Mutating a minibinder against flagellar protein FlgN

The binder covers a long helical surface of FlgN, a flagellar protein from Cyanophyceae. This surface runs from an acidic end, past several arginines, to a nonpolar patch. All structures and binding effects here are computed, not measured.

Target sequence: MARLPAETLRSIFNLQQQLLEQIDEARAVEFVLLEQFGETEETISELDELQSIRERADSYYSRFYVTLRRIYDAQPVASRDMLELLNRSMNEATAALAATTANVREIKSNWNLL

Starting binder: VLERVLTPERISRFLRKLRRAIRRGGPEAIAAVIAEFVDEVAEDLEWYIEFMRIYYGPDYLNQ

The predicted pose of the binder on its target:
Amino acid sequence: MARLPAETLRSIFNLQQQLLEQIDEARAVEFVLLEQFGETEETISELDELQSIRERADSYYSRFYVTLRRIYDAQPVASRDMLELLNRSMNEATAALAATTANVREIKSNWNLL
Amino acid sequence: VLERVLTPERISRFLRKLRRAIRRGGPEAIAAVIAEFVDEVAEDLEWYIEFMRIYYGPDYLNQ
């Protein structure tokens, strides 16, 4: 059996949920910036930053998808190297979520959207 | 692998930022846009290369 411990799988799905929620929040901030301030040099800069945040979240989401599929496709057991890559990816995604959450909060604060 | 790194969305944002830098920003702005794109692509590409090396083994490039 190549399956992950239930706690590990749950943690990955929680990370993927947080990544999707980050995408949703970034899109919502993009919408409000355009609605309240329109398209200016300053708002375009923030829209590009928010898109970068969304692309980063999408990248980590995709990494979990491909890694999980490879692990569950493996027999008799998952590759040790793949499990190590998964663990590093979990740590990197956690750090990235913290950084992008802070970045979105800063944007909202700078534009009085809190 | 490449399609997961060079997504249409990433390319579109790069081209938009590059066009603005050419039109309004000048050489320093152009260089910054290119550097940002290269850094983003390199980070993702390095991860996927390691994934592919593990998935296909040490001889990935010979496959």

The binder's first helix brings basic side chains to target Glu41, Asp48 and Glu55, while its second runs past target Arg63 toward Arg70, Met82 and Leu85. Each variant is made from and compared with the template, the best design so far. Mutated residues are always the binder's, and their contact partners are the target's.

F51Y/I54A alters the second helix, where Phe51 rests against Val66, Arg70, Met82 and Leu85, and Ile54 against Asp81, Met82 and Leu85. The prediction flags little change in affinity. Tyr51 adds a hydrogen bond to Arg70 while Ala54 loses Leu85, and neither is kept.

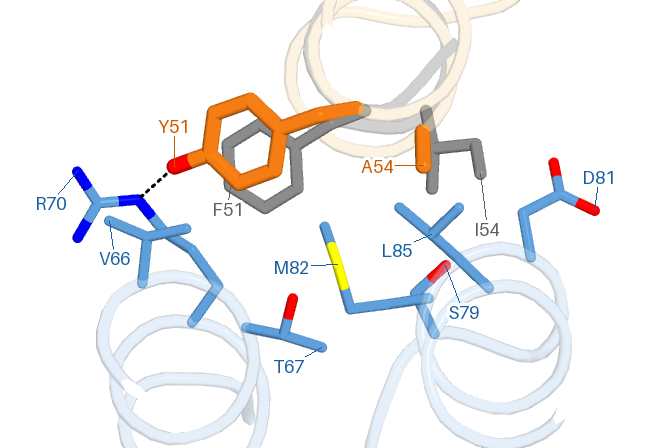
F51Y/I54A near target Arg70, Met82 and Leu85, with old side chains gray, new ones orange and target residues blue. Only one of the repeated predictions is pictured each time, with dashes for its possible hydrogen bonds; the text goes by what most predictions agree on, which may be fewer bonds.

W47Y/I54W changes Ile54 along with Trp47, which touches Arg63, Val66 and Leu85 and hydrogen-bonds to Ser89. Predicted binding weakens. No reliable pose emerges to show why.

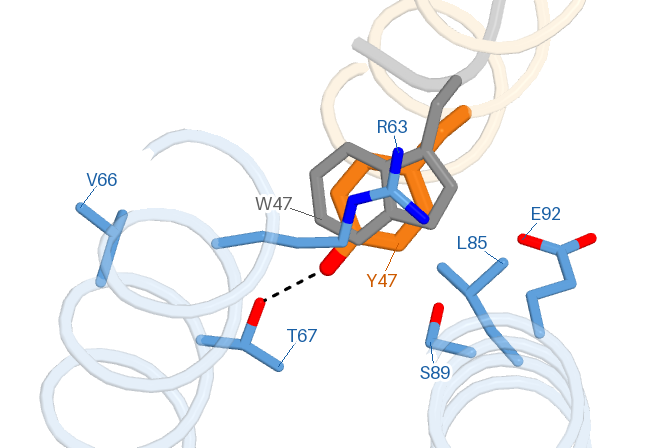
W47Y near target Arg63, Leu85 and Ser89.

D44W/F51H replaces Phe51 and Asp44, which hydrogen-bonds to Ser59 and forms a salt bridge with Arg63. The pair is a computed setback. Its pose is uncertain, so loss of that bridge is only a possible cause.

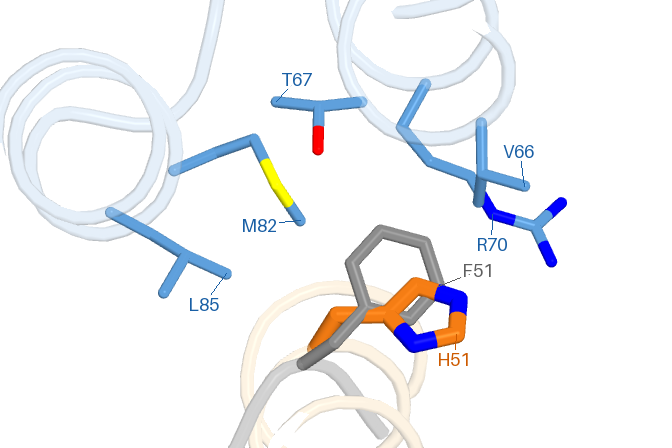
F51H near target Val66, Arg70 and Met82.

E9P/W47F changes Trp47 and the first helix's Glu9, which contacts Gln51, Arg54 and Glu55. Affinity is expected to stay about level, and the template stands. Pro9 retains only a backbone hydrogen bond to Gln51. Phe47 keeps the ring packing without the Ser89 bond, suggesting that bond is dispensable.

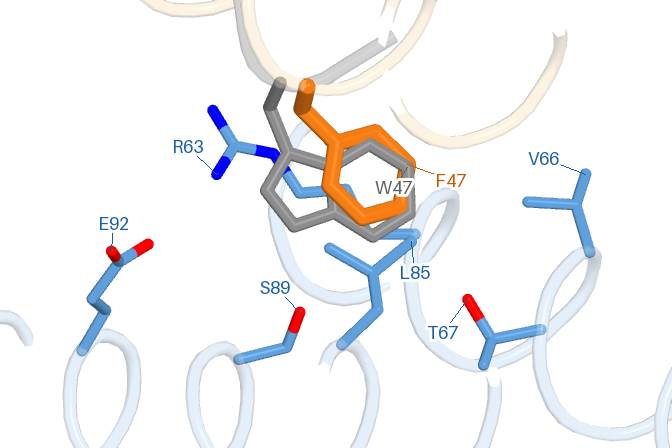
W47F near target Arg63, Val66, Leu85 and Ser89.

E43W/F51N replaces the second helix's Glu43, salt-bridged to Arg56, and the Phe51 ring on the nonpolar patch. Modelled binding improves, and this becomes the template. Trp43 spreads over Arg56, Ser59, Tyr60 and Arg63, while Asn51 hydrogen-bonds to Arg70 and still touches Met82 and Leu85. A broad indole suits flat arginine and tyrosine groups, and an amide suits the patch's polar rim, so either may contribute. Elsewhere, binder Arg10 gains a hydrogen bond to Ser59.

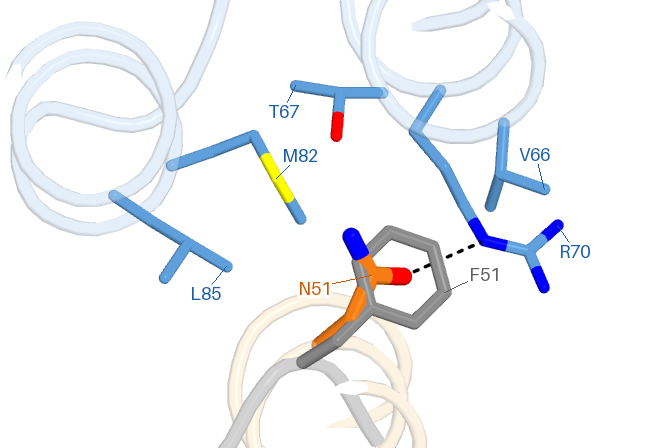
F51N near target Arg70, Met82 and Leu85.

R10Y/K17N/I54A removes that Arg10, the first helix's Lys17, which pairs with Asp48, and the bulk of Ile54. The combination is a large predicted setback, without a dependable pose. Losing positive charge opposite the acidic end may be responsible.

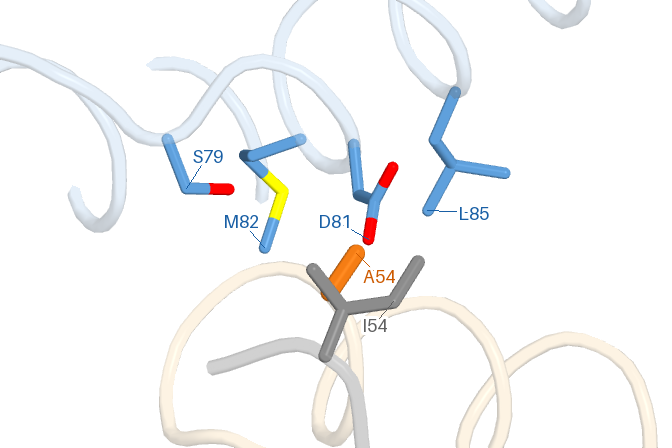
I54A near target Asp81, Met82 and Leu85, with the variant laid onto the template's pose.

W47F alone shrinks a ring that now touches Arg63 and Leu85 and bonds to Ser89. The prediction flags an affinity gain, and the mutation is carried forward. Phe47 keeps the packing without the bond, and binder Tyr48 gains a hydrogen bond to the Arg63 backbone. The smaller ring may let the helix settle better. Its earlier neutral showing came with E9P and a different template.

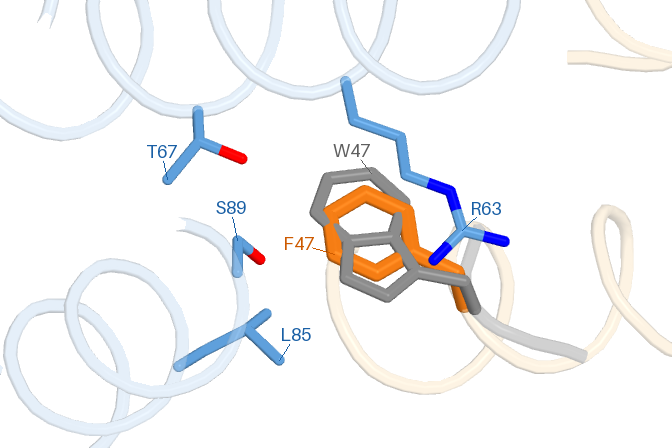
W47F near target Arg63, Leu85 and Ser89.

I54N/Y55Q puts amides in place of Ile54, on the nonpolar patch, and Tyr55, which leans on Arg70 and Met82. Computed binding weakens sharply. The binder cannot be placed reliably, perhaps because this end of the helix loses too much nonpolar surface.

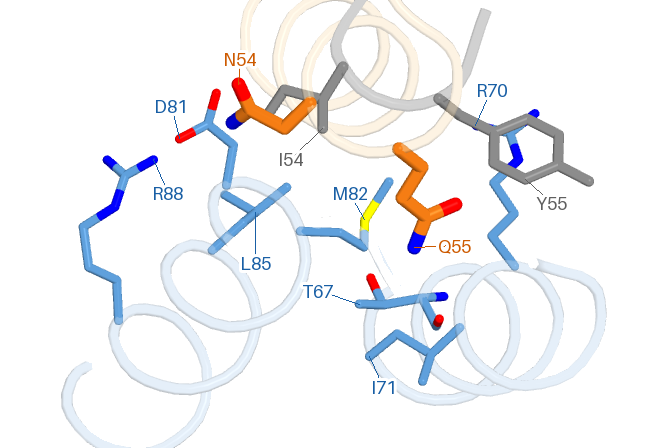
I54N/Y55Q near target Arg70, Met82 and Leu85, with the variant laid onto the template's pose.

R16H/D44V/E50L replaces Arg16, hydrogen-bonded to Gln51, and Asp44 and Glu50, paired with Arg63 and Arg88 respectively. It is a major modelled setback. The binder adopts a different pose, with Leu50 on Asp81, Met82 and Leu85 and no lasting contact from His16 or Val44. The lost polar links may have held the helices in register.

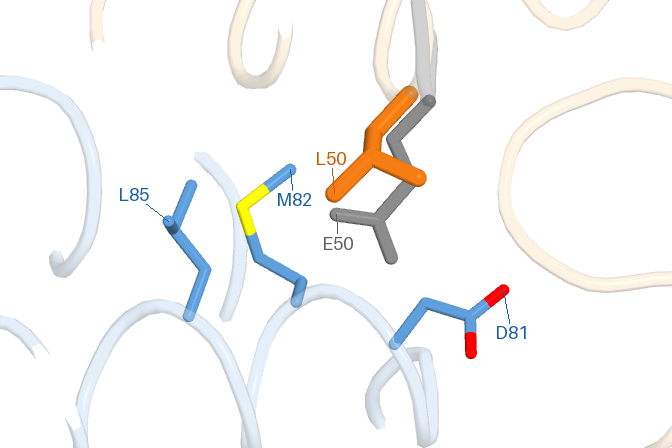
E50L near target Asp81, Met82 and Leu85, with the old binder laid onto the new pose.

D44E/E50D/I54M changes the lengths of those same salt-bridging acids and makes the side chain at Ile54 more flexible. A large affinity loss is predicted, with no trustworthy pose. Since charge is preserved, reach and shape probably matter.

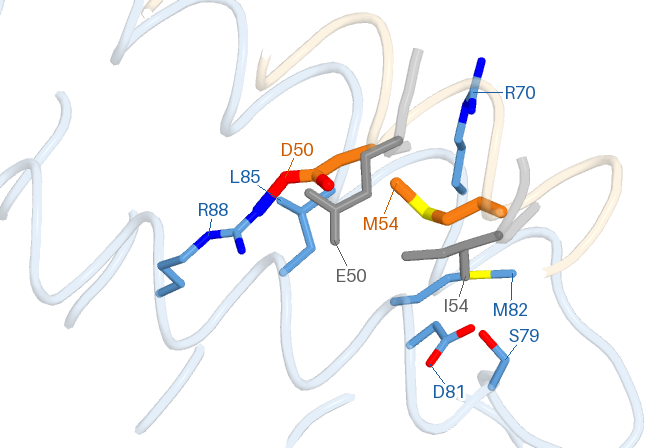
E50D/I54M near target Met82, Leu85 and Arg88.

V1M/N51D changes Val1, which has no stable partner, and Asn51, which now hydrogen-bonds to Thr67 and Arg70. Predicted binding falls steeply. Met1 stays free, while Asp51 forms a salt bridge with Arg70 but loses Thr67, Met82 and Leu85. Binder Arg13 and Lys17 also lose their bridges to Asp48. A carboxylate may be too costly to shield from water beside the nonpolar patch.

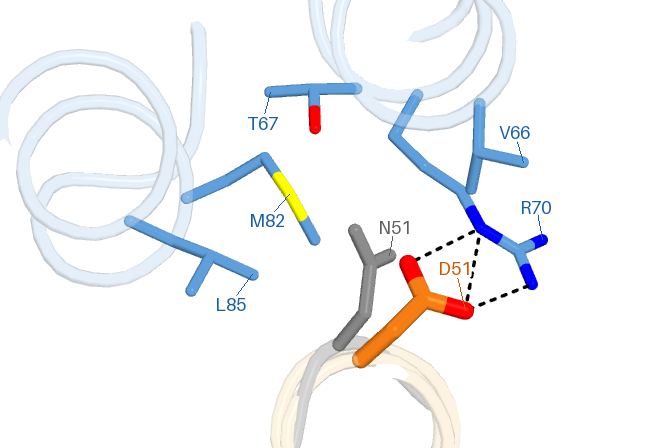
N51D near target Thr67, Arg70 and Met82.

L2S/M52D replaces Leu2, free of steady contact in the N-terminal loop, and Met52, which only grazes Arg70. The pair is a computed improvement and joins the template. Ser2 remains unengaged, Asp52 forms a salt bridge with Arg70, and binder Tyr55 gains a hydrogen bond to Asp73, although Tyr48 lets go of Arg63. An acid here plausibly engages Arg70 without sacrificing the amide at 51.

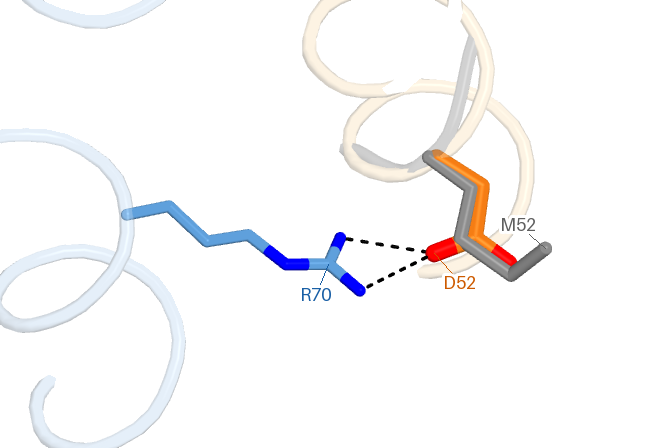
M52D near target Arg70.

E9D/Y55F shortens Glu9, now just brushing Glu55, and removes the hydroxyl from Tyr55, the partner of Asp73. The prediction flags no real change, so the template stays. Asp9 remains marginal, and Phe55 keeps Arg70 while trading Asp73 for Met82, possibly an even exchange.

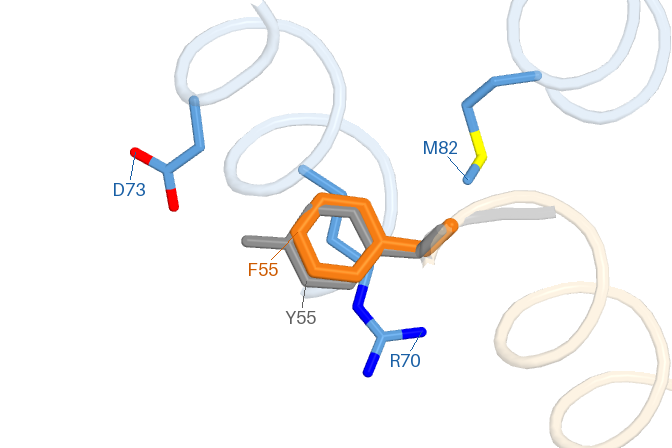
Y55F near target Arg70, Asp73 and Met82.

V1M/R4Y/I54A changes the free Val1, the loop's Arg4, which touches Val66, and Ile54 on the nonpolar patch. Modelled binding improves, and all three are kept. Met1 has no steady partner, while Tyr4 covers Ser62 and Val66. Ala54 gains a backbone hydrogen bond to Ser79 and gives up Leu85, which binder Glu50 now touches. Added loop packing may help, though the mutations cannot be separated here.

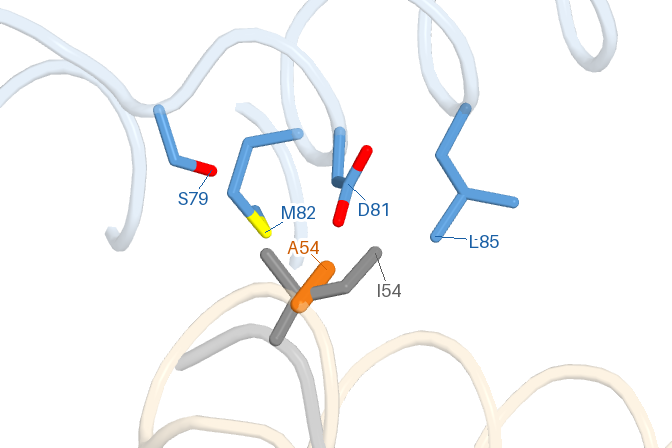
I54A near target Ser79, Asp81, Met82 and Leu85.

F47S removes the ring lying against Arg63 and Leu85. It is a severe setback for predicted binding. Ser47 hydrogen-bonds to Arg63 but no longer reaches Leu85, and binder Tyr4 loses its packing. A small polar group apparently cannot replace a ring spanning this surface.

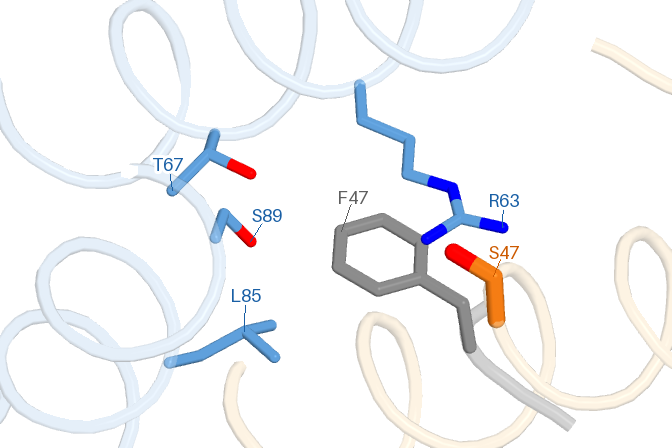
F47S near target Arg63 and Leu85.

E9R/Y48V/Y55D replaces Glu9, again paired with Arg54, Tyr48, now on Val66, and Tyr55, on Arg70 and Asp73. The computation flags a large affinity loss and leaves the pose unresolved. Repulsion from Arg54 and lost aromatic packing are both candidate causes.

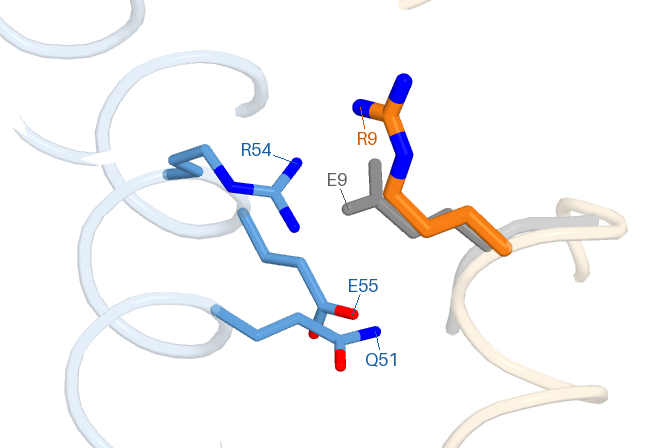
E9R near target Gln51, Arg54 and Glu55, with the variant laid onto the template's pose.

W43S/N51Y removes the indole covering Arg56, Ser59, Tyr60 and Arg63, and the amide bonded to Thr67 and Arg70. Binding is expected to weaken greatly. Ser43 holds only Arg63, and Tyr51 lies against Val66, Arg70 and Met82 without the amide's hydrogen bonds. Tyrosine was tolerated at 51 earlier, in place of phenylalanine, so the lost indole may matter more.

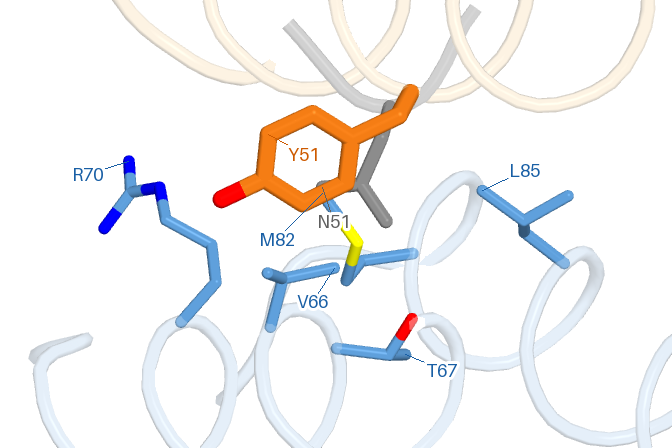
N51Y near target Val66, Thr67, Arg70 and Met82.

W43E/D52G/A54I replaces the same indole, the Asp52 paired with Arg70, and the Ala54 beside Ser79. The set is a large computed setback. Glu43 and Gly52 scarcely reach the target, while Ile54 regains Leu85. The lost packing and salt bridge are the likely costs, and binder Arg13 and Lys17 also lose their bridges to Asp48.

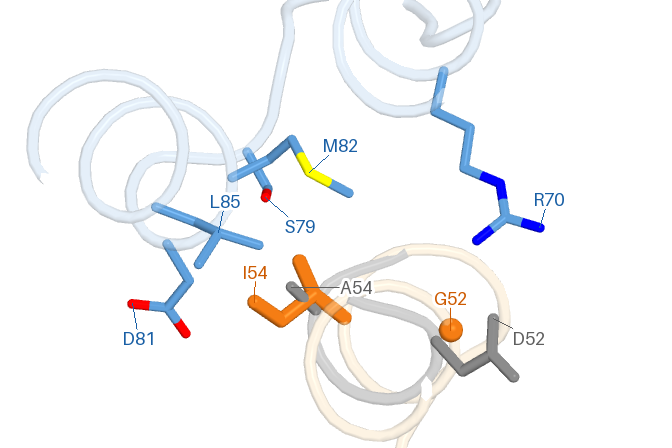
D52G/A54I near target Arg70, Ser79 and Leu85.

A54I alone enlarges the alanine that touches Asp81 and Met82 and bonds through its backbone to Ser79. Predicted affinity is about unchanged, and the template stands. Ile54 loses Ser79 and takes over the Leu85 contact from binder Glu50. This suggests that position 54 drove neither the preceding loss nor the gain with V1M/R4Y/I54A.

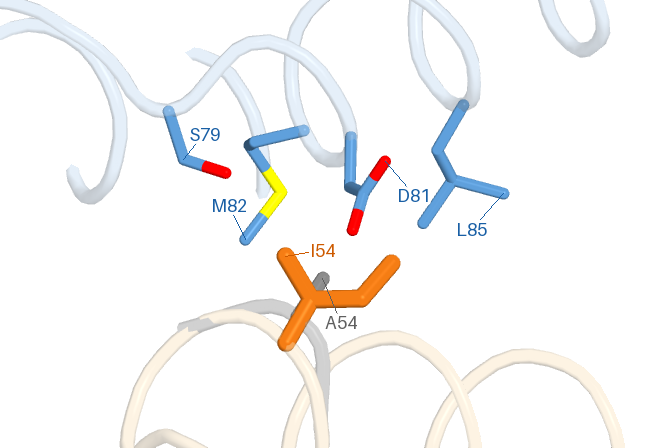
A54I near target Ser79, Asp81, Met82 and Leu85.

The best design carries V1M/L2S/R4Y/E43W/W47F/F51N/M52D/I54A. It is predicted to bind far better than the start, with a confidently modelled interface.

Final binder: MSEYVLTPERISRFLRKLRRAIRRGGPEAIAAVIAEFVDEVAWDLEFYIENDRAYYGPDYLNQ

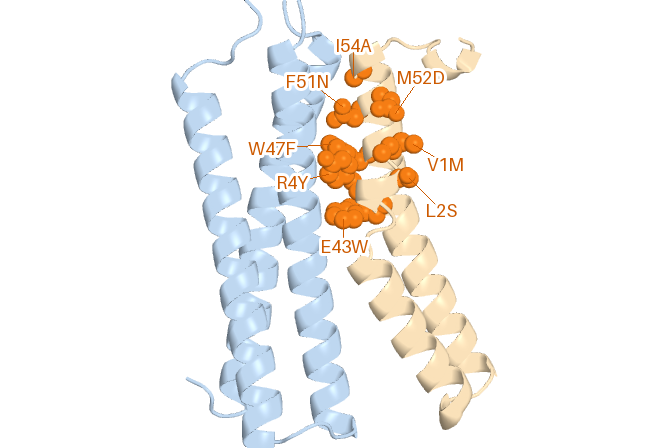
The whole final complex, with the target pale blue, the binder pale orange and side chains that differ from the start as orange spheres.

Against this target, the predictions favor aromatic side chains in the binder's second helix: tryptophan at 43 over target Arg56, Tyr60 and Arg63, and phenylalanine at 47 reaching Leu85. Around target Arg70 they favor a neutral amide at 51, an acid at 52 and a ring at 55. They also favor keeping binder Asp44 and Glu50 opposite Arg63 and Arg88, a basic first helix along the acidic end, and possibly tyrosine at 4. Position 54 accepts alanine or isoleucine. Only 47 and 54 are tested alone, so the other preferences are inferred from combinations. The predictions argue against small polar replacements for the central rings, an acid at 51, resizing the acids at 44 and 50, and stripping positive charge from the first helix.